# Side-chain swaps in a minibinder against a hemerythrin-like protein

Our target is a hemerythrin-like metal-binding protein from Chromatiaceae.

Here is its sequence: MALIEDFEARFLLGVPAMDRNHREFVDLLNRMDGASSASFADLFAEMVLQTHAHFAAEEAMMRETAFGPIAEHRAEHQRVLGDLERFARQVRRGRVAMARAYVIEQMPGWFAQHALTMDSALAAHLRRKQVAAVVDR

And here is our starting minibinder: MSRRERERILREIRRVIRRFPRELARRLEGMVELIEFQLDEGTPGARQFARANAEALGRFLAERAPGPAADELVRLVRRLVA

Computed backbone of the complex, before any changes:
């Protein structure tokens, strides 16, 4: 049973880059659920790298398009990255139990909330800016 | 809650966890460790997550290992996050 099901029906935002990154995140999360300690450690490290890159890309888009609620969105990104780095330190020492609890018990709900609130607002803003740019050509 | 009382509750939690099968005990230890981590952070948001994870632990036990040991663990974890 997957940690996050029905991605296509539930989480598409209509910005291809965001949708691709979110799908990759969900796929990684679902692979971690039954993973051995060694496989979990590798997948967790990959997820942390992807999350850094994804959040940096979103923040660049927010700056480039003057997205108004950028401060609140960045603060949530920094909170999550801070937690991930502390978990990653334990995982590198061979201790996966806390990170596994976080992945299974907290991340699915966090992802759903973040994607459908903050990322949805950003996606709507980006689609609006894209339409405005086409019209001005 | 004082640091001394918190440590007493955690010792009781670890004692109760040893009553579960090994695989289950490992999962429960990870969940409690995450709750501890969030309580140590101490922000309002982290406290909210700690309480949510305490409730998740209760749901996990109701599904996987209902009984007196589970009831005791839930009571202790609720005190921890109160």
């Amino acid at each position: 049973m997957a940690l996050i099901e029905d991605f296509e029906a539930r989480f598409l935002l209509g910005v291809p880059a965001m949708d691709r990154n979110h799908r990759e995140f969900v796929d990684l999360l679902n692979r971690m659920d039954g993973a051995s300690s060694a496989s979990f450690a590798d997948l967790f490290a990959e997820m942390v790298l992807q999350t850094h890159a994804h959040f940096a890309a979103e923040e660049a888009m927010m700056r480039e398009t003057a997205f108004g609620p950028i401060a609140e969105h960045r603060a949530e990104h920094q909170r999550v990255l801070g937690d991930l780095e502390r978990f990653a330190r334990q995982v590198r020492r061979g201790r996966v139990a806390m990170a596994r609890a976080y992945v299974i018990e907290q991340m699915p709900g966090w992802f759903a909330q973040h994607a459908l609130t903050m990322d949805s607002a950003l996606a709507a803003h980006l689609r609006r800016k894209q339409v405005a740019a086409v019209v001005d050509r | 809650m004082s640091r001394r009382e918190r440590e007493r509750i955690l010792r009781e939690i670890r004692r109760v966890i040893r009553r579960f099968p090994r695989e289950l005990a490992r999962r429960l230890e990870g969940m409690v460790e995450l709750i501890e981590f969030q309580l140590d952070e101490g922000t309002p948001g982290a406290r909210q997550f700690a309480r949510a994870n305490a409730e998740a632990l209760g749901r996990f036990l109701a599904e996987r290992a209902p009984g007196p040991a589970a009831d005791e663990l839930v009571r202790l974890v609720r005190r921890l996050v109160a």

Every structure and every effect on binding here is a computer prediction rather than a measurement.

## 1. Met31 to His

We begin on the binder's second helix, where Met31 rests against the target's Glu105, and swap in histidine. This mutant shows reduced predicted binding, and it has no reliable placement on the target. Perhaps a rigid, polar ring fits less comfortably than a flexible methionine. We keep the starting design.

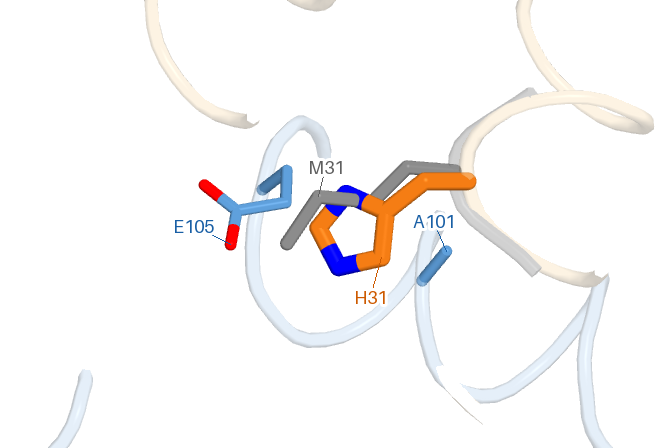
Met31 to His, with the old side chain in gray, the new one in orange, and the target's Ala101 and Glu105 in blue. Each close-up shows one of several predicted models, with close polar atoms joined by dashes; some don't hold up in repeat predictions, and the text doesn't count them.

## 2. Asn53 to Lys

Over on the third helix, Asn53 hydrogen-bonds to the target's Gln106. If we put lysine here, the target is expected to find the binder a much looser partner. The bound arrangement becomes uncertain, but a long, charged side chain plausibly overshoots a contact that suits a short amide.

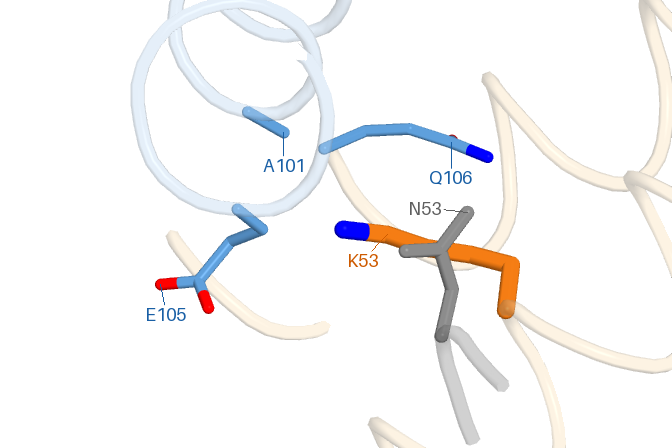
Asn53 to Lys, with the target's Ala101, Glu105 and Gln106.

## 3. Gln38 to Ser

That same target glutamine also hydrogen-bonds to Gln38, on the binder's second helix. Swapping Gln38 to Ser greatly weakens predicted binding, leaving no trustworthy picture of the contacts. Serine can form hydrogen bonds too, so the likely problem is its short reach.

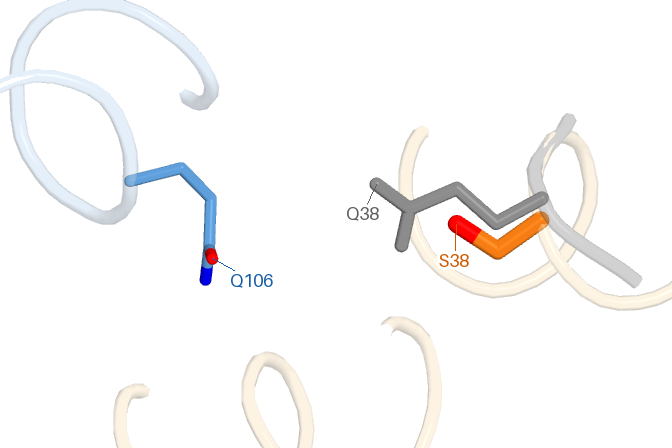
Gln38 to Ser, with the target's Gln106.

## 4. Phe37 to Asp

Next door, the binder's Phe37 lies against the target's Asp83, Arg86, Phe87 and Met98. What does aspartate do here? Put simply, it is predicted to make the binder stick far less tightly. We get no dependable structure, but the swap removes a broad nonpolar surface and probably brings a negative charge up against Asp83.

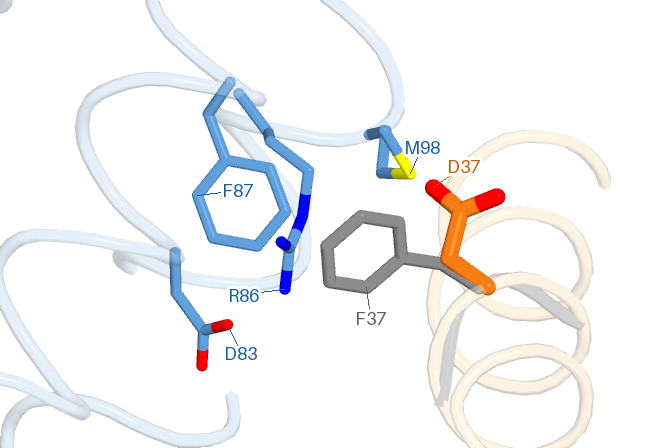
Phe37 to Asp, laid onto the earlier design's pose, with the target's Asp83, Arg86, Phe87 and Met98.

## 5. Phe37 to Tyr

Stay with Phe37, in that same patch around the target's Phe87, and try tyrosine. This mutant shows sharply reduced computed binding, with no clear way of docking. Notice that we have added only a hydroxyl group. The site may lack room for it, or may bury it without a hydrogen-bond partner.

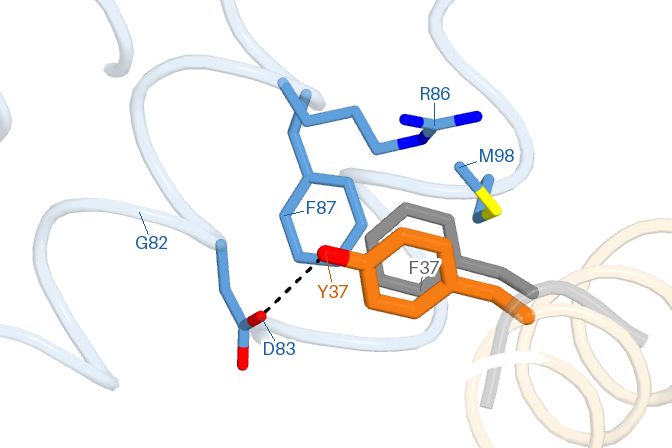
Phe37 to Tyr, with the target's Gly82, Asp83, Arg86, Phe87 and Met98.

## 6. Leu34 to Trp

One turn back along the helix, Leu34 nestles among the target's Phe87, Met98, Ala101 and Tyr102. Build in tryptophan, and the prediction is a far looser partner for the target. The new contacts are unresolved, though the double ring is presumably too bulky for this largely hydrophobic spot.

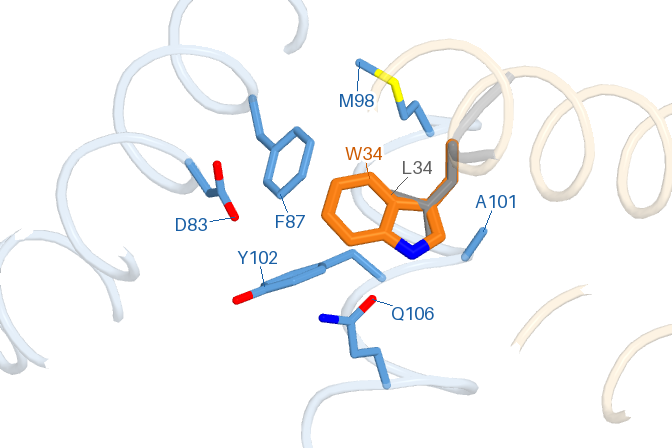
Leu34 to Trp, laid onto the earlier design's pose, with the target's Asp83, Phe87, Met98, Ala101, Tyr102 and Gln106.

## 7. Glu41 to Trp and Phe49 to Gln

Now we swap Glu41 to Trp and Phe49 to Gln together. Glu41, on the second helix, sits near the target's Asp83, another negative charge, while Phe49, on the third, leans on the target's Arg79 and Gln106.

The pair severely weakens modelled binding, and the binder's position becomes unclear. Added bulk at 41 or lost aromatic packing at 49 could be responsible, and we cannot separate them.

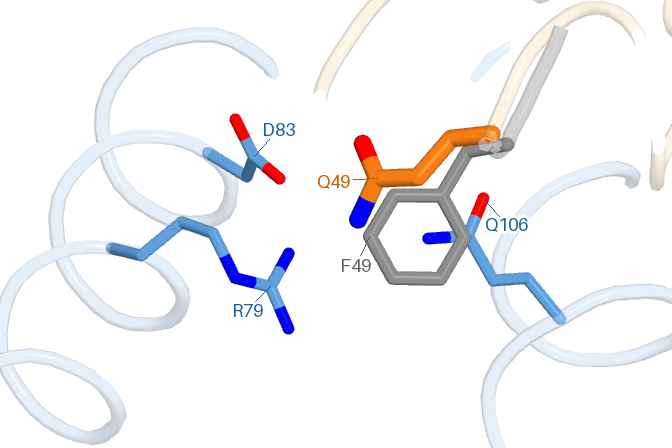
Phe49 to Gln, with the target's Arg79, Asp83 and Gln106.

## 8. Ala56 to Leu

Ala56, on the third helix, just grazes the target's Glu105. In plain terms, leucine here makes the binder stick much less tightly in the prediction. Without a reliable complex we can only infer why: a larger side chain may prop the two surfaces apart. Our starting sequence is still the best design so far.

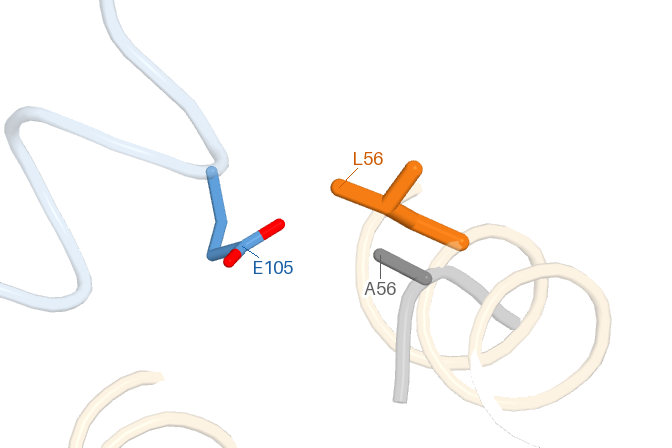
Ala56 to Leu, with the target's Glu105.

## 9. Ala52 to Glu

A turn away, the binder's Ala52 makes no lasting contact with the target. The Ala52 to Glu mutant shows improved predicted binding and becomes the best design so far, so we build on it.

Glu52 has no regular partner on the target either, but the binder's Ala56 now settles against the target's Glu105. The benefit may be indirect, through a small shift in how the third helix sits.

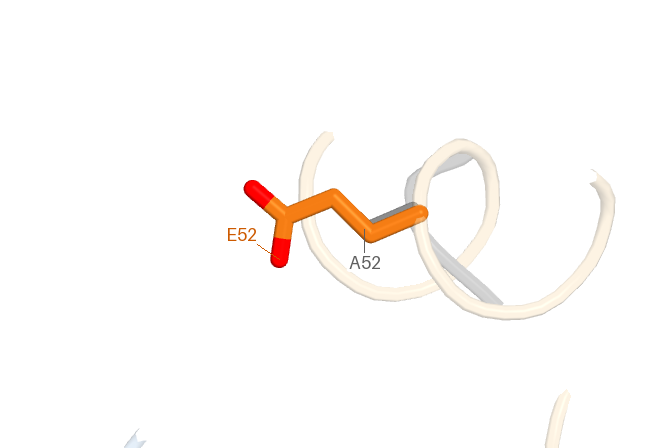
Ala52 to Glu, with no target residue close enough to be drawn.

## 10. Leu34 to Asn

Let's return to Leu34, among the target's Phe87, Met98, Ala101 and Tyr102. If asparagine goes in, the target is predicted to find this a much looser partner. No convincing bound structure emerges. Asparagine is close to leucine in size but polar, so alongside the tryptophan mutant, this suggests that both fit and hydrophobicity matter.

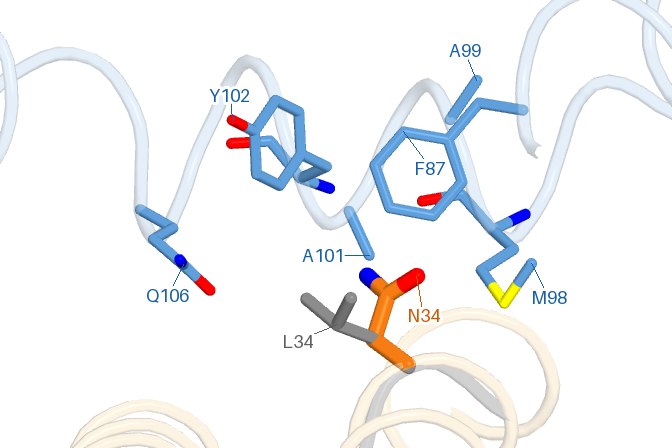
Leu34 to Asn, laid onto the earlier design's pose, with the target's Phe87, Met98, Ala99, Ala101, Tyr102 and Gln106.

## 11. Gly30 to Leu

Gly30, on the second helix, brushes the target's Ala97, Met98 and Ala101. Swapping it to leucine weakens computed binding by a wide margin, and we cannot say where the binder sits. Having no side chain, glycine probably lets the helices approach more closely than leucine can.

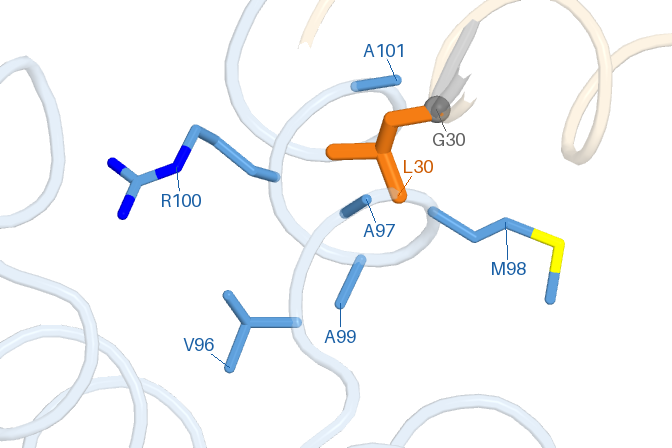
Gly30 to Leu, laid onto the earlier design's pose, with the target's Val96 through Ala101.

## 12. Glu41 to Gln

Here is the binder's Glu41 again, near the target's Asp83, and this time it becomes glutamine. Simply put, the binder is expected to stick more tightly, and we carry the swap forward.

Gln41 now hydrogen-bonds to Asp83. Glutamine keeps glutamate's length, drops its charge and offers a hydrogen-bond donor, which likely turns a repulsion into an attraction.

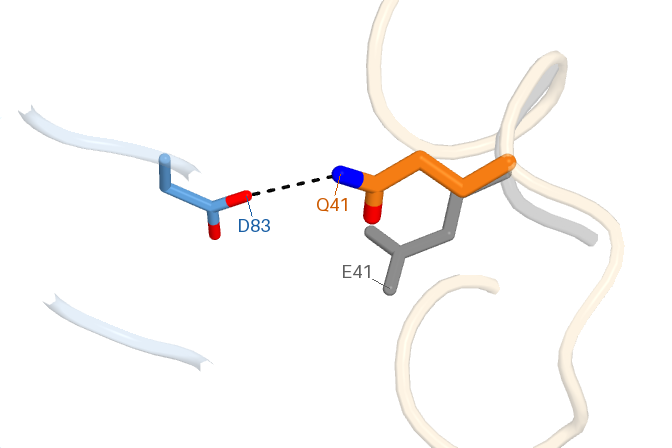
Glu41 to Gln, with the target's Asp83.

## 13. Glu33 to Gln

Also on the second helix, Glu33 lies against the target's Met98. The Glu33 to Gln mutant shows stronger modelled binding and takes over as the best design so far. Gln33 rests on Met98 just as the glutamate does, so the contacts don't explain this gain.

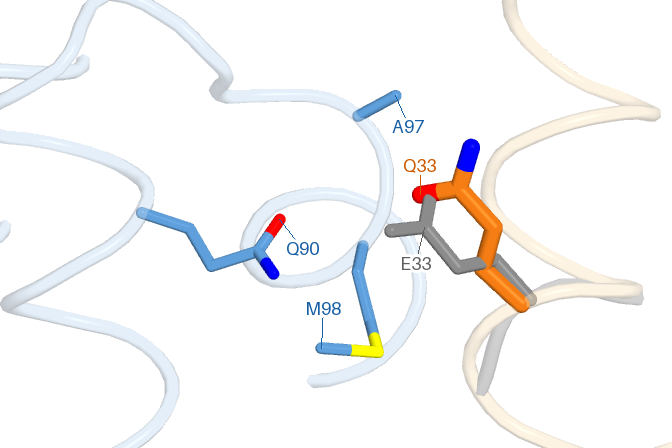
Glu33 to Gln, with the target's Gln90, Ala97 and Met98.

## 14. Phe37 to Leu

Back to the binder's Phe37, against the target's Asp83, Arg86, Phe87 and Met98. With leucine engineered in, the target is expected to find a far looser partner. The docking is again uncertain. Hydrophobicity alone seems insufficient: taken with aspartate and tyrosine, this points to a need for phenylalanine's flat, unsubstituted ring.

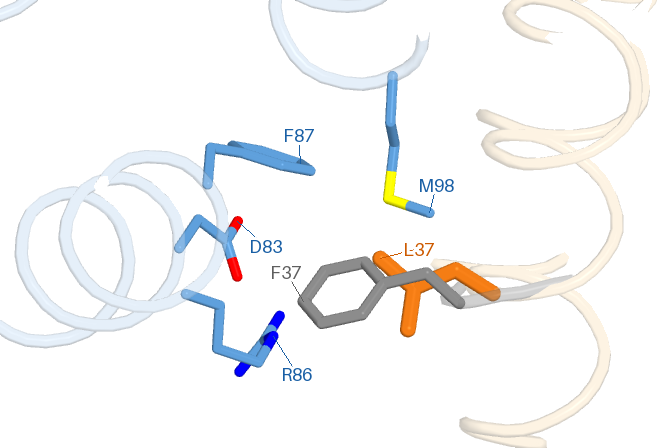
Phe37 to Leu, with the target's Asp83, Arg86, Phe87 and Met98.

## 15. Asn53 to Tyr

What about tyrosine in place of the binder's Asn53, which hydrogen-bonds to the target's Gln106? The swap greatly weakens predicted binding and gives us no contacts to trust. Tyrosine, like lysine, is much longer than asparagine, so this position appears to call for a compact polar group.

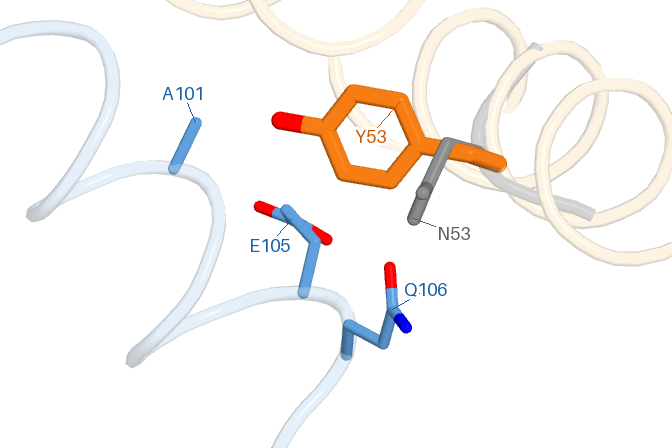
Asn53 to Tyr, laid onto the earlier design's pose, with the target's Ala101, Glu105 and Gln106.

## 16. Phe60 to Val

Farther along the third helix, Phe60 has no consistent contact with the target, and we swap it to valine. In short, the binder is predicted to hold on more tightly, so Val60 stays.

The valine only skims the target's Glu105, which is too little to explain the result. Removing the large ring might help the binder's helices settle, but that is a guess.

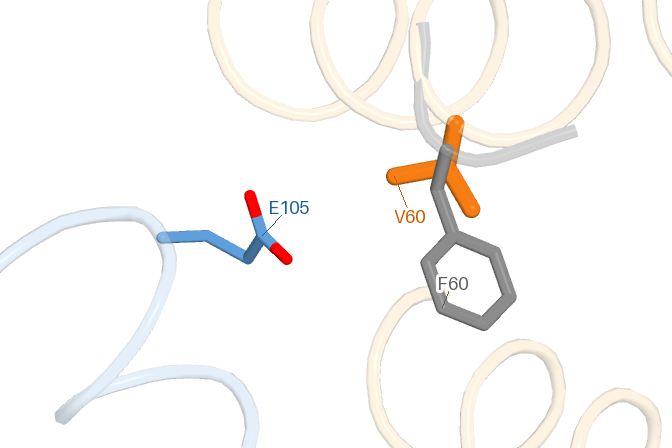
Phe60 to Val, with the target's Glu105.

## 17. Arg26 to Glu and Gln38 to Tyr

This mutant combines Arg26 to Glu with Gln38 to Tyr, both on the second helix. Arg26 lightly touches the target's Ala97, and Gln38 hydrogen-bonds to the target's Gln106. The double mutant shows improved computed binding, and both swaps go forward.

Glu26 still only grazes Ala97, while Tyr38 packs against Gln106 in place of the hydrogen bond. The ring may offer a broader surface, or the charge reversal at 26 may help. Neither swap is tested alone, so neither gets the credit.

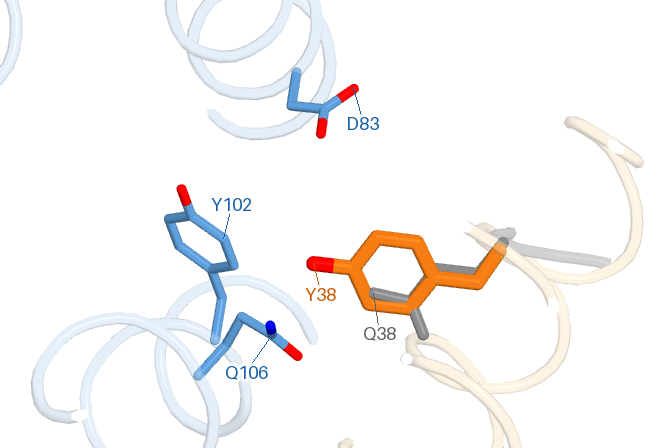
Gln38 to Tyr, with the target's Asp83, Tyr102 and Gln106.

## 18. Tyr38 to Val

Now take that Tyr38, lying against the target's Gln106. If valine replaces it, the target is predicted to find the binder a much looser partner, so we keep tyrosine. The mutant's placement is unreliable, but valine, like serine, is probably too short to span a gap that glutamine and tyrosine can cross.

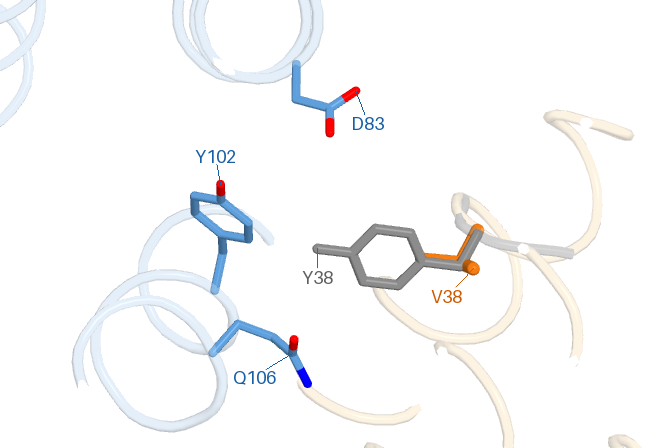
Tyr38 to Val, with the target's Asp83, Tyr102 and Gln106.

## What this target wants

Our best design overall is mutant 17, whose predicted binding is far better than the start's. It carries Arg26 to Glu, Glu33 to Gln, Gln38 to Tyr, Glu41 to Gln, Ala52 to Glu and Phe60 to Val.

Here is its sequence: MSRRERERILREIRRVIRRFPRELAERLEGMVQLIEFYLDQGTPGARQFARENAEALGRVLAERAPGPAADELVRLVRRLVA

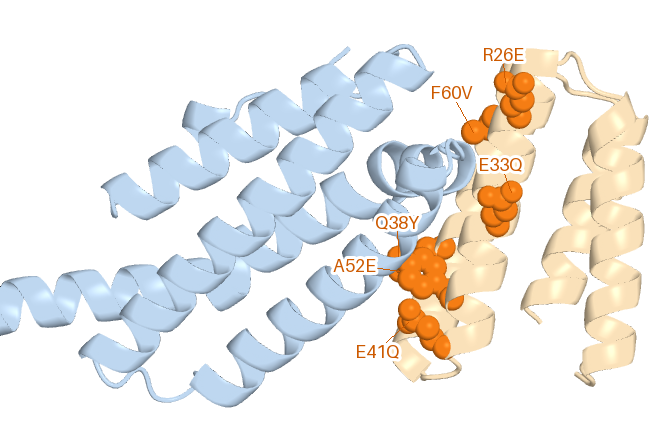
The whole final complex, with the target in pale blue, the binder in pale orange, and the side chains that differ from the start as orange spheres.

So what should you take away? The predictions favor a closely fitted hydrophobic center, with the binder's Leu34 and Phe37 against the target's Phe87 and Met98. Around the target's Gln106, they favor a compact asparagine at binder position 53 and a side chain with reach at 38, such as tyrosine or glutamine. Opposite the target's Asp83, they prefer a neutral hydrogen-bond donor at 41.

Around that center, the binder keeps Met31 against the target's Glu105, Arg27 in a salt bridge with that same glutamate, and Phe49 on the target's Arg79 and Gln106, although no mutant isolates Arg27 or Phe49. The predictions also favor the binder's Gln33, Glu52 and Val60, for less evident reasons.

And they advise against bulk at binder positions 30 and 56, histidine at 31, an oversized or polar residue at 34, replacing the phenylalanine at 37, short side chains at 38, long ones at 53, and a negative charge facing the target's Asp83.